# Fitting an antibody to the helices of toxin Y4kP

This site on the bacterial toxin Y4kP poses a mixed chemical problem. It is mostly helical, and its leucines, alanines and tryptophan lie among charged side chains, mainly acidic ones. An antibody must cover the greasy parts without stranding charges away from water.

All structures here are modelled, and every verdict on binding is a prediction drawn from those models rather than a measurement.

Target: MKIEWLPVAEKNRASQLAYVAERNLWAAIDMGDAIEAAVERLVEHPHIGRLGRREGTRELVVVGTPYVIAYRIESETVVILRLLHGAQRWPRRL

Starting antibody Fv: VH: EVKLDETGGGLVQPGRPMKLSCVASGFDFRTIFMNWVRQSPEKGLEWVAQIFIGGPNSETYYSDSVKGRFTISRDDSKSSVYLQMNNLRAEDMGIYYCTSLRRSGAYWGQGTLVTVSA VL: DVVMTQTPLSLPVSLGDQASISCRSSQSLQDDNGNSYLHWYLQKPGQSPKLLIYKNSNRASGVPDRFSGSGSGTDFTLKISRVEAEDLGVYFCSQALYVWLTFGGGTKLEIK

Folding the sequences together gives this model.
Amino acid sequence: MKIEWLPVAEKNRASQLAYVAERNLWAAIDMGDAIEAAVERLVEHPHIGRLGRREGTRELVVVGTPYVIAYRIESETVVILRLLHGAQRWPRRL
Amino acid sequence: EVKLDETGGGLVQPGRPMKLSCVASGFDFRTIFMNWVRQSPEKGLEWVAQIFIGGPNSETYYSDSVKGRFTISRDDSKSSVYLQMNNLRAEDMGIYYCTSLRRSGAYWGQGTLVTVSA
Amino acid sequence: DVVMTQTPLSLPVSLGDQASISCRSSQSLQDDNGNSYLHWYLQKPGQSPKLLIYKNSNRASGVPDRFSGSGSGTDFTLKISRVEAEDLGVYFCSQALYVWLTFGGGTKLEIK
């Protein structure tokens, strides 16, 4: 499986990690590594995420972080739609 | 495997500019915070600049000794990080490393030597 | 800025000896969860630094278990239980709690 990040999802990741890094740099490094590990799991096992809050999507909790990956599977590609804090209000459209 | 390769060092006169490049391979460069760290006999290891992930809007941070003179940037399509050094001073000379910090291992390039000579 | 102070500057040893290197920070490197963001690097002659220990006590991949880190707050120690020839070089402590990284002055481990 290939991985594709939507621009908004890349912005989500960058913003969340920057917020953490300004307070604790290594914690941001750990969280970045956790996100990468979660994405690698989706490369190998794209269906492991629960069915998402929006139709046609799936959600994977990033272990050890408050983050959730919202994604969909299109042919040979996992499309990362959002990276959200689990307590955030979910967007109406992914 | 992860590799970082610095280039662009050399001899430069005080007040002149120089640009360093670092090419990364073996990982998804878009997910990596990148640093420049320099090493000299007088000051040892000294952090210079950091750039966060996030493409063209990546946040940057600078040590006070270089702020206003140096600019760190990245080009994710080329897996590269750069350091534009303007108005070089004698205290800027040393070996410049690009580095990334990861739990699975911190990665440092081989370094590129910057010599500032009147 | 967080000032990192290493002692000793030079540590002559015989192969097989235990070695101990101290690092002190000018302020606590511990977060609210008790993690200490103190790291150790080894720089062998002619090489760039390589990570040995991260977050005080965690060995990086491929680092032998004869290396151990301990301490808390502002006082940290790297121990090598049985020095081997491949362990020779300069050891640096570093903090990565803040974006502005700082490093200790180094400790040269050498054969006496």
């Amino acid at each position: 499986m290939k991985i594709e990040w939507l621009p908004v999802a890349e912005k989500n990741r960058a913003s969340q990690l920057a917020y953490v890094a300004e307070r604790n740099l290594w914690a941001a490094i750990d969280m970045g590594d956790a996100i990468e590990a979660a994405v690698e799991r989706l490369v190998e096992h794209p269906h492991i995420g629960r069915l998402g809050r929006r139709e046609g999507t799936r959600e994977l909790v990033v272990v050890g972080t408050p983050y959730v990956i919202a994604y969909r599977i299109e042919s040979e590609t996992v499309v990362i739609l959002r990276l959200l804090h689990g307590a955030q209000r979910w967007p109406r459209r992914l | 495997e992860v590799k970082l390769d610095e280039t662009g060092g050399g001899l430069v006169q005080p007040g002149r500019p120089m640009k360093l490049s670092c090419v990364a391979s073996g990982f998804d460069f878009r997910t990596i915070f990148m640093n420049w760290v320099r090493q000299s006999p007088e000051k040892g290891l000294e952090w210079v600049a950091q750039i966060f992930i996030g493409g063209p809007n990546s946040e940057t941070y600078y040590s006070d000794s270089v702020k206003g003179r140096f600019t760190i940037s990245r080009d994710d399509s080329k897996s590269s990080v750069y350091l534009q050094m303007n108005n070089l001073r004698a205290e800027d000379m040393g070996i410049y490393y690009c580095t990334s910090l990861r739990r699975s291992g911190a990665y440092w390039g081989q370094g590129t030597l910057v010599t500032v000579s009147a | 800025d967080v000032v990192m102070t290493q002692t000793p500057l030079s540590l002559p040893v015989s192969l097989g000896d235990q070695a101990s290197i101290s690092c002190r920070s000018s302020q606590s490197l511990q977060d609210d969860n008790g993690n200490s963001y103190l790291h150790w690097y080894l720089q062998k002659p002619g090489q760039s630094p390589k990570l040995l220990i991260y977050k005080n006590s965690n060995r990086a991949s491929g680092v032998p278990d004869r290396f151990s880190g301990s301490g808390s707050g502002t006082d940290f120690t790297l121990k090598i239980s049985r020095v081997e020839a491949e362990d020779l070089g300069v050891y640096f402590c570093s903090q990565a709690l803040y974006v502005w990284l700082t490093f200790g002055g180094g400790t040269k481990l050498e054969i006496k």

Antibody residues are marked HC (heavy chain) or LC (light chain), and unmarked residues belong to the target. Numbering runs sequentially along each chain. Each mutant is built on and compared with the parent sequence, the best design so far.

## 1. HC Ile53 and HC Arg102

Problem: HC Ile53 rests against Arg13, Ala14 and Leu17, while HC Arg102 forms salt bridges with Asp33 and Glu36. With leucine in place of HC Ile53 and lysine in place of HC Arg102, would binding get stronger?

Solution: No, predicted binding stays about the same, and the parent stands. Leucine keeps Ala14 and Leu17 but loses Arg13, and lysine keeps the salt bridges. Both replacements preserve the original chemistry, which probably explains the tie.

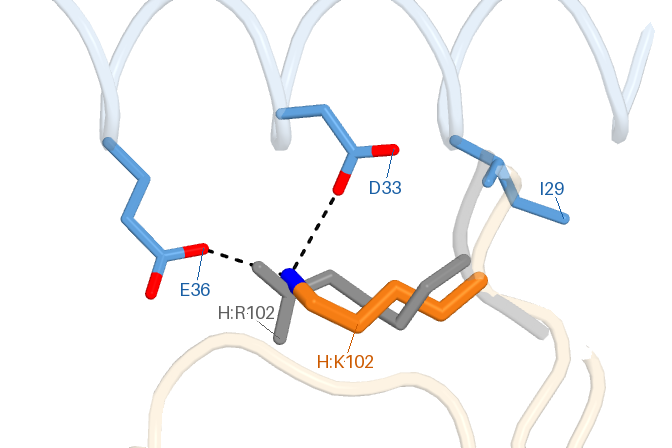
Lysine in place of HC Arg102 near Ile29, Asp33 and Glu36, with the old side chain gray, the new one orange and the target blue. Only one of the repeated predictions is pictured each time, with dashes for its possible hydrogen bonds; the text follows the consensus of the predictions, so the two can differ.

## 2. HC Gly54

Problem: HC Gly54, in CDR-H2, only grazes Ala14. How does arginine rate in its place?

Solution: Very harmful, the prediction says. The model finds no reliable way to dock this mutant. A long side chain may not fit here, or the loop may need glycine's backbone freedom.

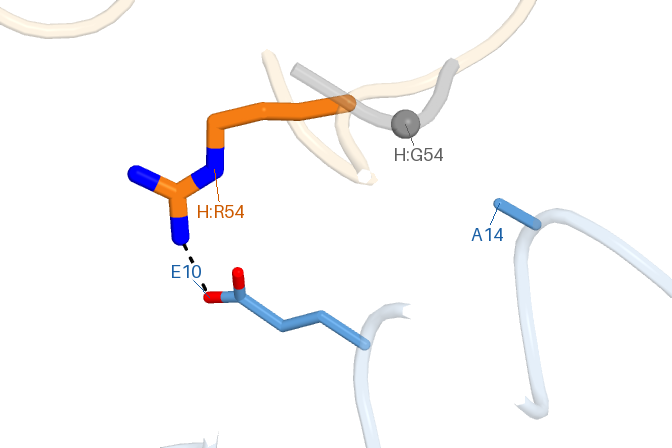
Arginine in place of HC Gly54, with Glu10 and Ala14.

## 3. HC Thr31 and LC Lys55

Problem: HC Thr31 touches Arg13, and LC Lys55 lies against Trp26 while pairing with Asp30. True or false: aspartate in place of HC Thr31, with asparagine in place of LC Lys55, would cost some binding.

Solution: True, predicted binding falls. Neither new residue holds a lasting contact, and the heavy chain loses some packing on Leu17, Ala21 and Leu25. Removing a salt bridge while adding negative charge near an acidic site is a plausible cause, though either replacement could be responsible.

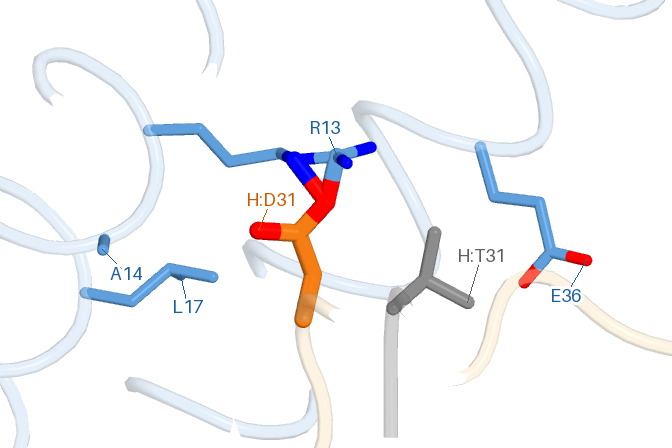
Aspartate in place of HC Thr31, with Arg13, Ala14, Leu17 and Glu36.

## 4. HC Arg103

Problem: HC Arg103, in CDR-H3, makes a salt bridge with Asp30 and a backbone hydrogen bond with Asp33. Would serine in its place strengthen binding?

Solution: Yes, predicted binding gets stronger, and this becomes the parent sequence. Serine hydrogen-bonds to Asp30 and Asp33, nestles against Asp33, and makes backbone hydrogen bonds with Trp26 and Asp33. A short hydroxyl side chain seems to suit these carboxylates better than a long, flexible cation.

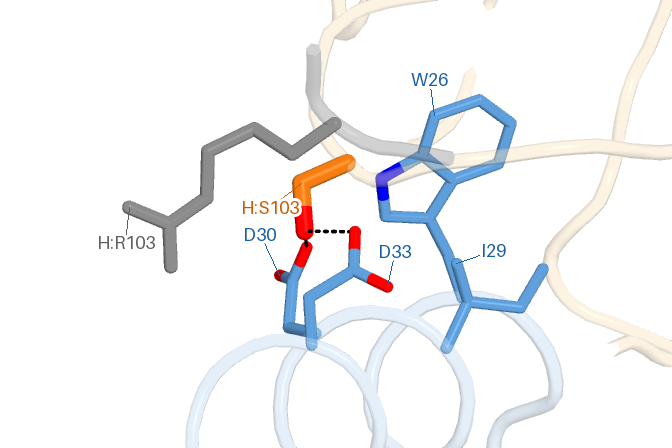
Serine in place of HC Arg103, with Trp26, Ile29, Asp30 and Asp33.

## 5. HC Arg102 and LC Lys55

Problem: HC Arg102 pairs with Asp33 and Glu36, and LC Lys55 meets Trp26 and Asp30. How does histidine in place of HC Arg102 rate, together with serine in place of LC Lys55?

Solution: Severely harmful in the model, which yields no trustworthy complex. Histidine is mostly uncharged at neutral pH, so the pair probably strips the acidic patch of its positive partners.

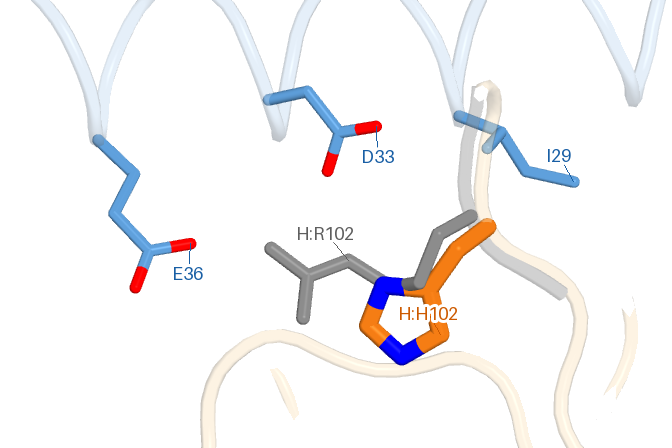
Histidine in place of HC Arg102, with Ile29, Asp33 and Glu36.

## 6. HC Arg30

Problem: HC Arg30, in CDR-H1, forms a salt bridge with Glu10. True or false: lysine in its place would cost some binding.

Solution: False; predicted binding improves, and lysine joins the parent sequence. The bridge to Glu10 survives, but lysine sits near the like-charged Arg13, and HC Ser103 loses its backbone bond with Trp26. These contacts do not explain the gain.

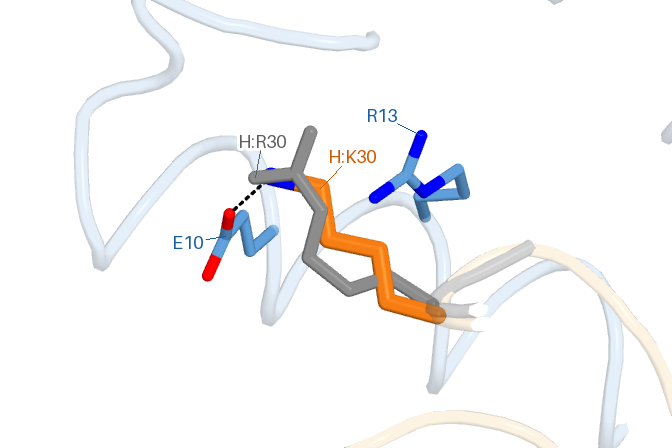
Lysine in place of HC Arg30, with Glu10 and Arg13.

## 7. HC Ile53 and LC Tyr37

Problem: HC Ile53 now touches Arg13 and Ala14, and LC Tyr37 leans on Asn24 and Trp26. Would leucine in place of HC Ile53 and phenylalanine in place of LC Tyr37 strengthen binding?

Solution: No, it is predicted to weaken instead. Both keep their contacts, and leucine adds Leu17. Leucine was tolerated in mutant 1, which casts some suspicion on the missing tyrosine hydroxyl, but neither replacement is tested alone.

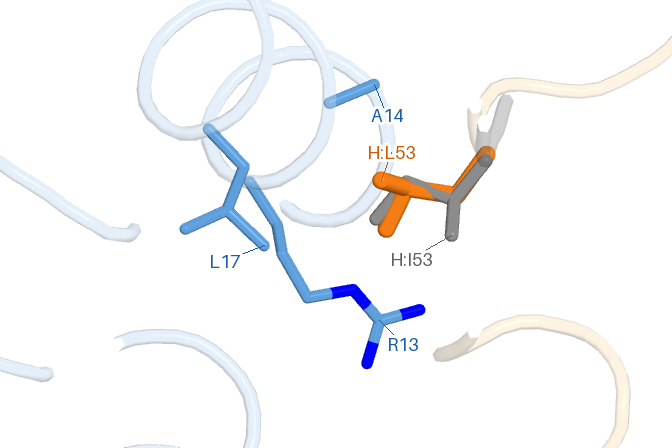
Leucine in place of HC Ile53, with Arg13, Ala14 and Leu17.

## 8. HC Leu101

Problem: HC Leu101 sits against Trp26 and Ile29. How does isoleucine rate in its place?

Solution: Harmful, by prediction. Isoleucine reaches the same partners, but HC Phe33 loses Leu17 and HC Thr31 loses Glu36. Branching closer to the backbone may shift how the heavy chain settles.

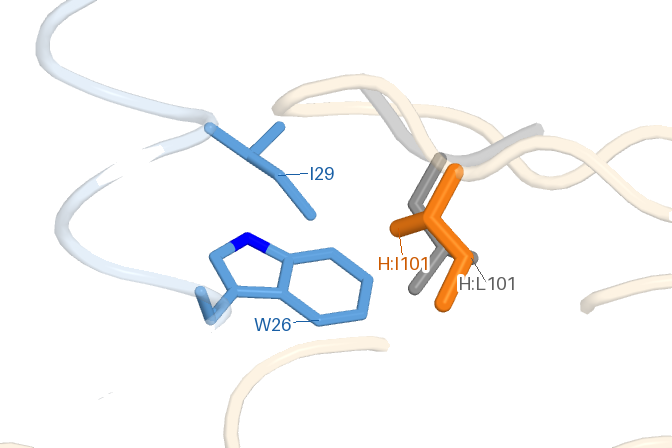
Isoleucine in place of HC Leu101, with Trp26 and Ile29.

## 9. HC Gly105 and LC Leu97

Problem: HC Gly105 brushes Trp26, while LC Leu97 touches Asn24 and hydrogen-bonds to Leu25, backbone to backbone. True or false: histidine in place of HC Gly105, with aspartate in place of LC Leu97, would cost some binding.

Solution: True, and the predicted loss is large. Neither newcomer stays in contact, and the bond to Leu25 disappears. Crowding near Trp26 or a charge in a formerly nonpolar spot could each be the cause.

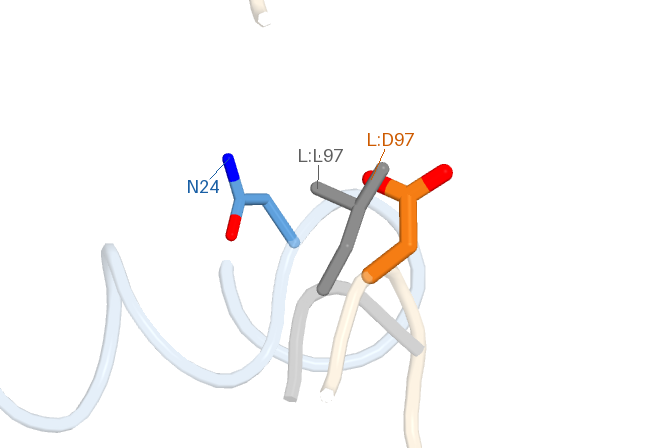
Aspartate in place of LC Leu97, with Asn24.

## 10. HC Gly55 and LC Val99

Problem: HC Gly55 has no lasting target contact, and LC Val99 just reaches Ala21 and Leu25. With alanine in place of HC Gly55 and isoleucine in place of LC Val99, would binding get stronger?

Solution: Yes, the model favors this pair, and both enter the parent sequence. Isoleucine settles against Ala21 and Glu22, while alanine stays clear of the target. The longer side chain may fill a gap and alanine may steady CDR-H2, but their contributions cannot be separated.

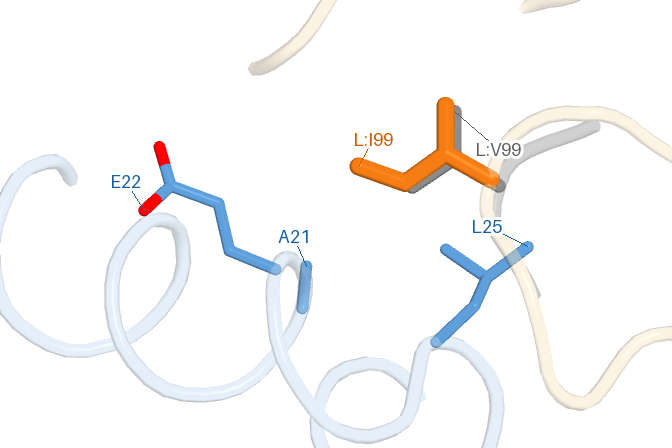
Isoleucine in place of LC Val99, with Ala21, Glu22 and Leu25.

## 11. HC Arg102

Problem: In this parent, HC Arg102 forms a salt bridge with Asp33. How does tryptophan rate in its place?

Solution: Harmful to predicted binding. The ring only skims Trp26, Ile29 and Asp33, apparently too little to repay the lost charge pair.

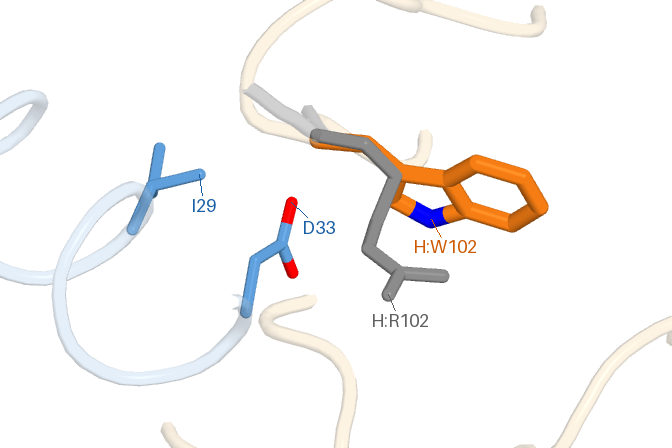
Tryptophan in place of HC Arg102, with Ile29 and Asp33.

## 12. HC Arg102 again

Problem: True or false: tyrosine in place of HC Arg102, the partner of Asp33, would cost some binding.

Solution: True, binding is predicted to drop. Tyrosine makes only glancing contact with Trp26, Ile29 and Asp33, and HC Phe33 loses Leu17 and Ala21 despite some new packing elsewhere. Given that lysine was tolerated, positive charge looks like the requirement here.

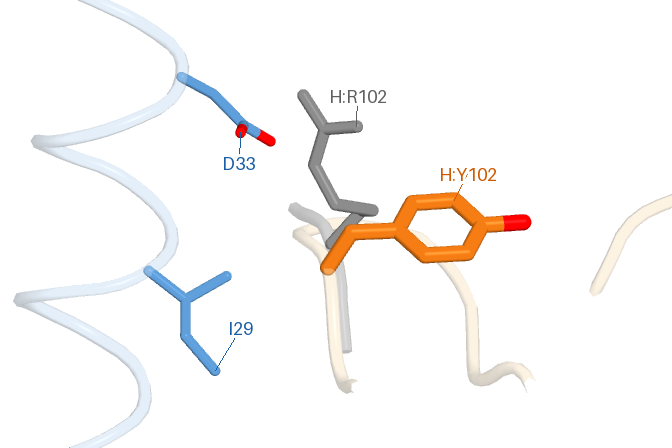
Tyrosine in place of HC Arg102, with Ile29 and Asp33.

## 13. HC Pro56

Problem: HC Pro56, in CDR-H2, makes no persistent contact with the target. Would glycine in its place strengthen binding?

Solution: No, predicted binding weakens sharply. Glycine also stays off the target, but HC Phe33 trades Leu17 for Ile29, and HC Gln50 loses Leu25. Proline's rigid ring probably holds the loop in a shape that positions other residues.

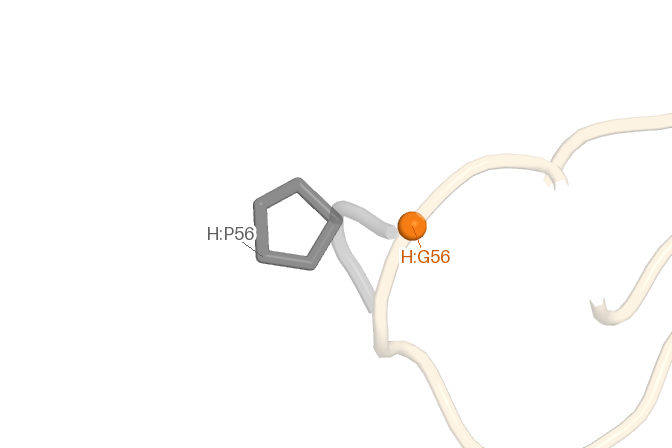
Glycine in place of HC Pro56, with the old binder laid onto the new pose and no target residue close enough to draw.

## 14. HC Asp28

Problem: HC Asp28 sits close to Glu36, another negative charge. How does asparagine rate in its place?

Solution: Neutral, most likely; predicted binding hardly moves, so the parent stays. Asparagine removes the like-charge pairing and only brushes Glu36, suggesting that the repulsion costs little.

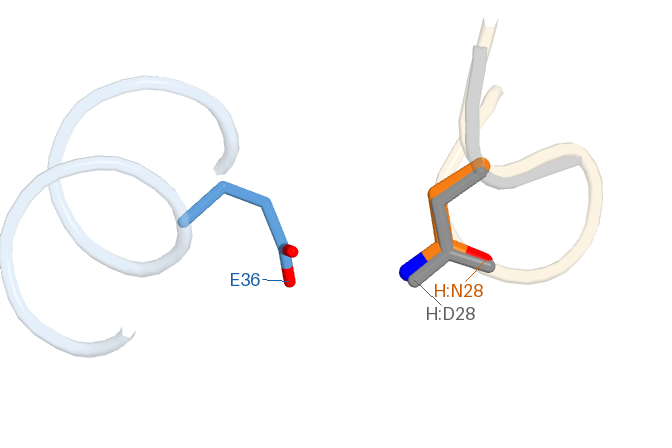
Asparagine in place of HC Asp28, with Glu36.

## 15. HC Gly54 and LC Trp100

Problem: HC Gly54 grazes Ala14, and LC Trp100 has no stable target contact. True or false: glutamate in place of HC Gly54, with glutamine in place of LC Trp100, would cost some binding.

Solution: True, the model shows a loss. Neither replacement gains a contact, and HC Phe33 loses Ala21. Together with mutant 2, this hints that HC position 54 dislikes long side chains of either charge, although losing the tryptophan may also matter.

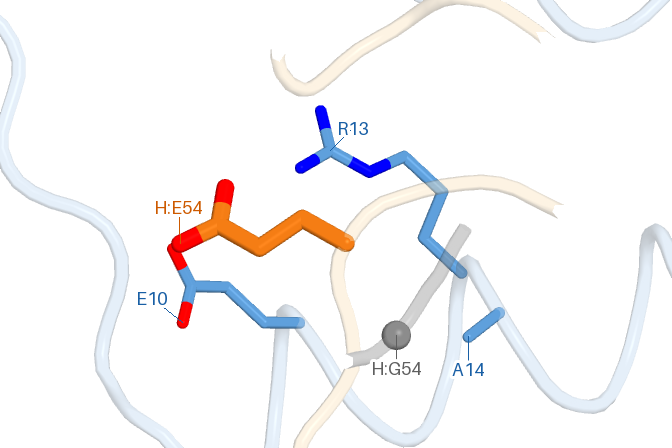
Glutamate in place of HC Gly54, with Glu10, Arg13 and Ala14.

## 16. HC Phe52 and LC Leu97

Problem: HC Phe52 covers Ala18 and Ala21, while LC Leu97 touches Asn24 and bonds to the Leu25 backbone. Would tyrosine in place of HC Phe52 and valine in place of LC Leu97 strengthen binding?

Solution: No, it is expected to weaken greatly. Tyrosine leaves Ala21 and lies on Ala14, Leu17 and Ala18, while valine keeps the backbone bond but loses Asn24. The hydroxyl may suit this nonpolar face poorly, or valine may be too short.

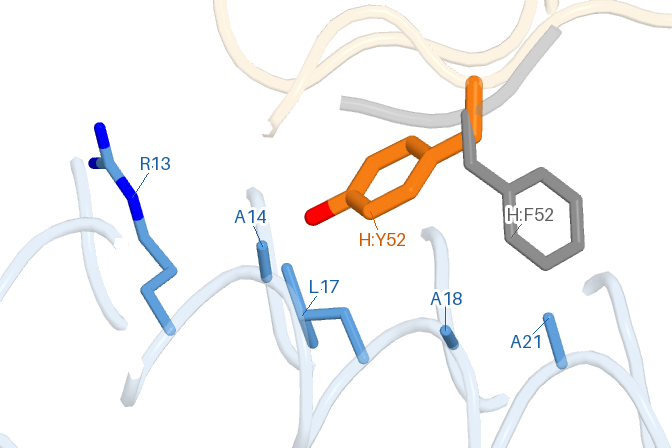
Tyrosine in place of HC Phe52, with Arg13, Ala14, Leu17, Ala18 and Ala21.

## 17. HC Pro56 and LC Asp32

Problem: Neither HC Pro56 nor LC Asp32 keeps hold of the target. How does glycine in place of HC Pro56 rate, together with serine in place of LC Asp32?

Solution: Very harmful, according to the model. Neither new residue engages the target, and the same Leu17 and Leu25 contacts vanish as in mutant 13. Losing proline is probably enough to explain this.

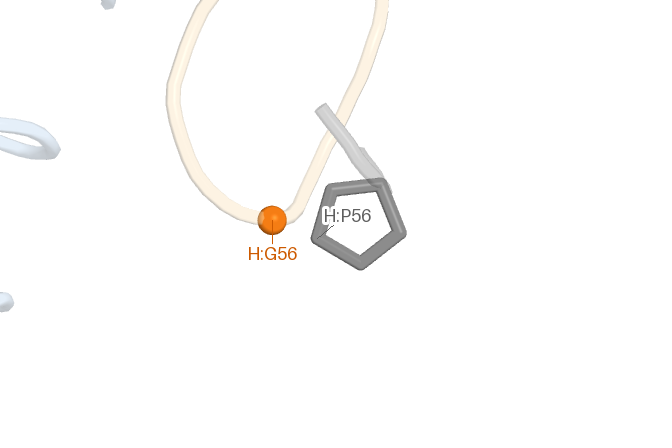
Glycine in place of HC Pro56, with no target residue near enough to show.

## 18. LC Ala96

Problem: LC Ala96 touches Trp26 and hydrogen-bonds with it, backbone to backbone. True or false: glycine in its place would cost some binding.

Solution: False; predicted binding is about the same, and the parent is kept. Glycine loses the packing but retains the hydrogen bond, so the backbone seems to matter more than the methyl group.

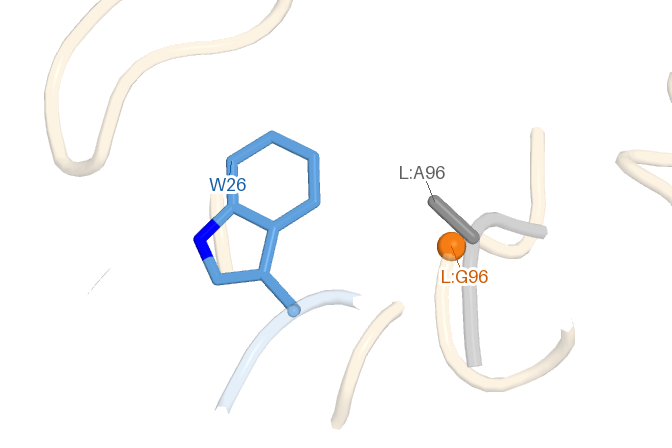
Glycine in place of LC Ala96, with Trp26.

## What this target wants

The best design is mutant 10, which carries HC Lys30, HC Ala55, HC Ser103 and LC Ile99. Its interface is modelled with confidence, and its predicted binding is far better than that of the starting antibody.

Final sequence: VH: EVKLDETGGGLVQPGRPMKLSCVASGFDFKTIFMNWVRQSPEKGLEWVAQIFIGAPNSETYYSDSVKGRFTISRDDSKSSVYLQMNNLRAEDMGIYYCTSLRSSGAYWGQGTLVTVSA VL: DVVMTQTPLSLPVSLGDQASISCRSSQSLQDDNGNSYLHWYLQKPGQSPKLLIYKNSNRASGVPDRFSGSGSGTDFTLKISRVEAEDLGVYFCSQALYIWLTFGGGTKLEIK

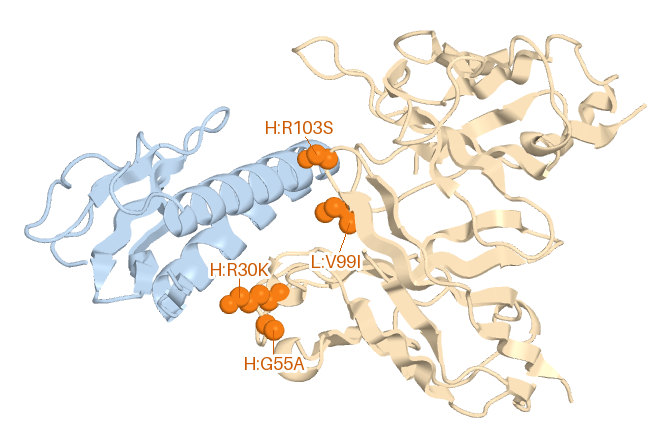
The final complex, with the target pale blue, the binder pale orange and the side chains that differ from the start as orange spheres.

The predictions favor nonpolar cover for the stretch from Ala14 to Ile29, supplied by HC Phe33, HC Phe52, HC Ile53 and LC Ile99. Trp26 is a hub, surrounded by HC Leu101, LC Tyr37, LC His39 and LC Lys55, with leucine preferred over isoleucine at HC position 101. LC Ala96 and LC Leu97 anchor the backbone of Trp26 and Leu25.

For the acidic residues, the models favor lysine at HC position 30 facing Glu10, a positive charge at HC position 102 facing Asp33, and serine at HC position 103 bonding to Asp30 and Asp33. LC Lys55 and LC Leu97 also look worth keeping, although they were only replaced alongside other residues.

The predictions argue against aromatic rings at HC position 102, long charged side chains at HC position 54, and glycine in place of HC Pro56, a residue that appears to support the interface without touching the target.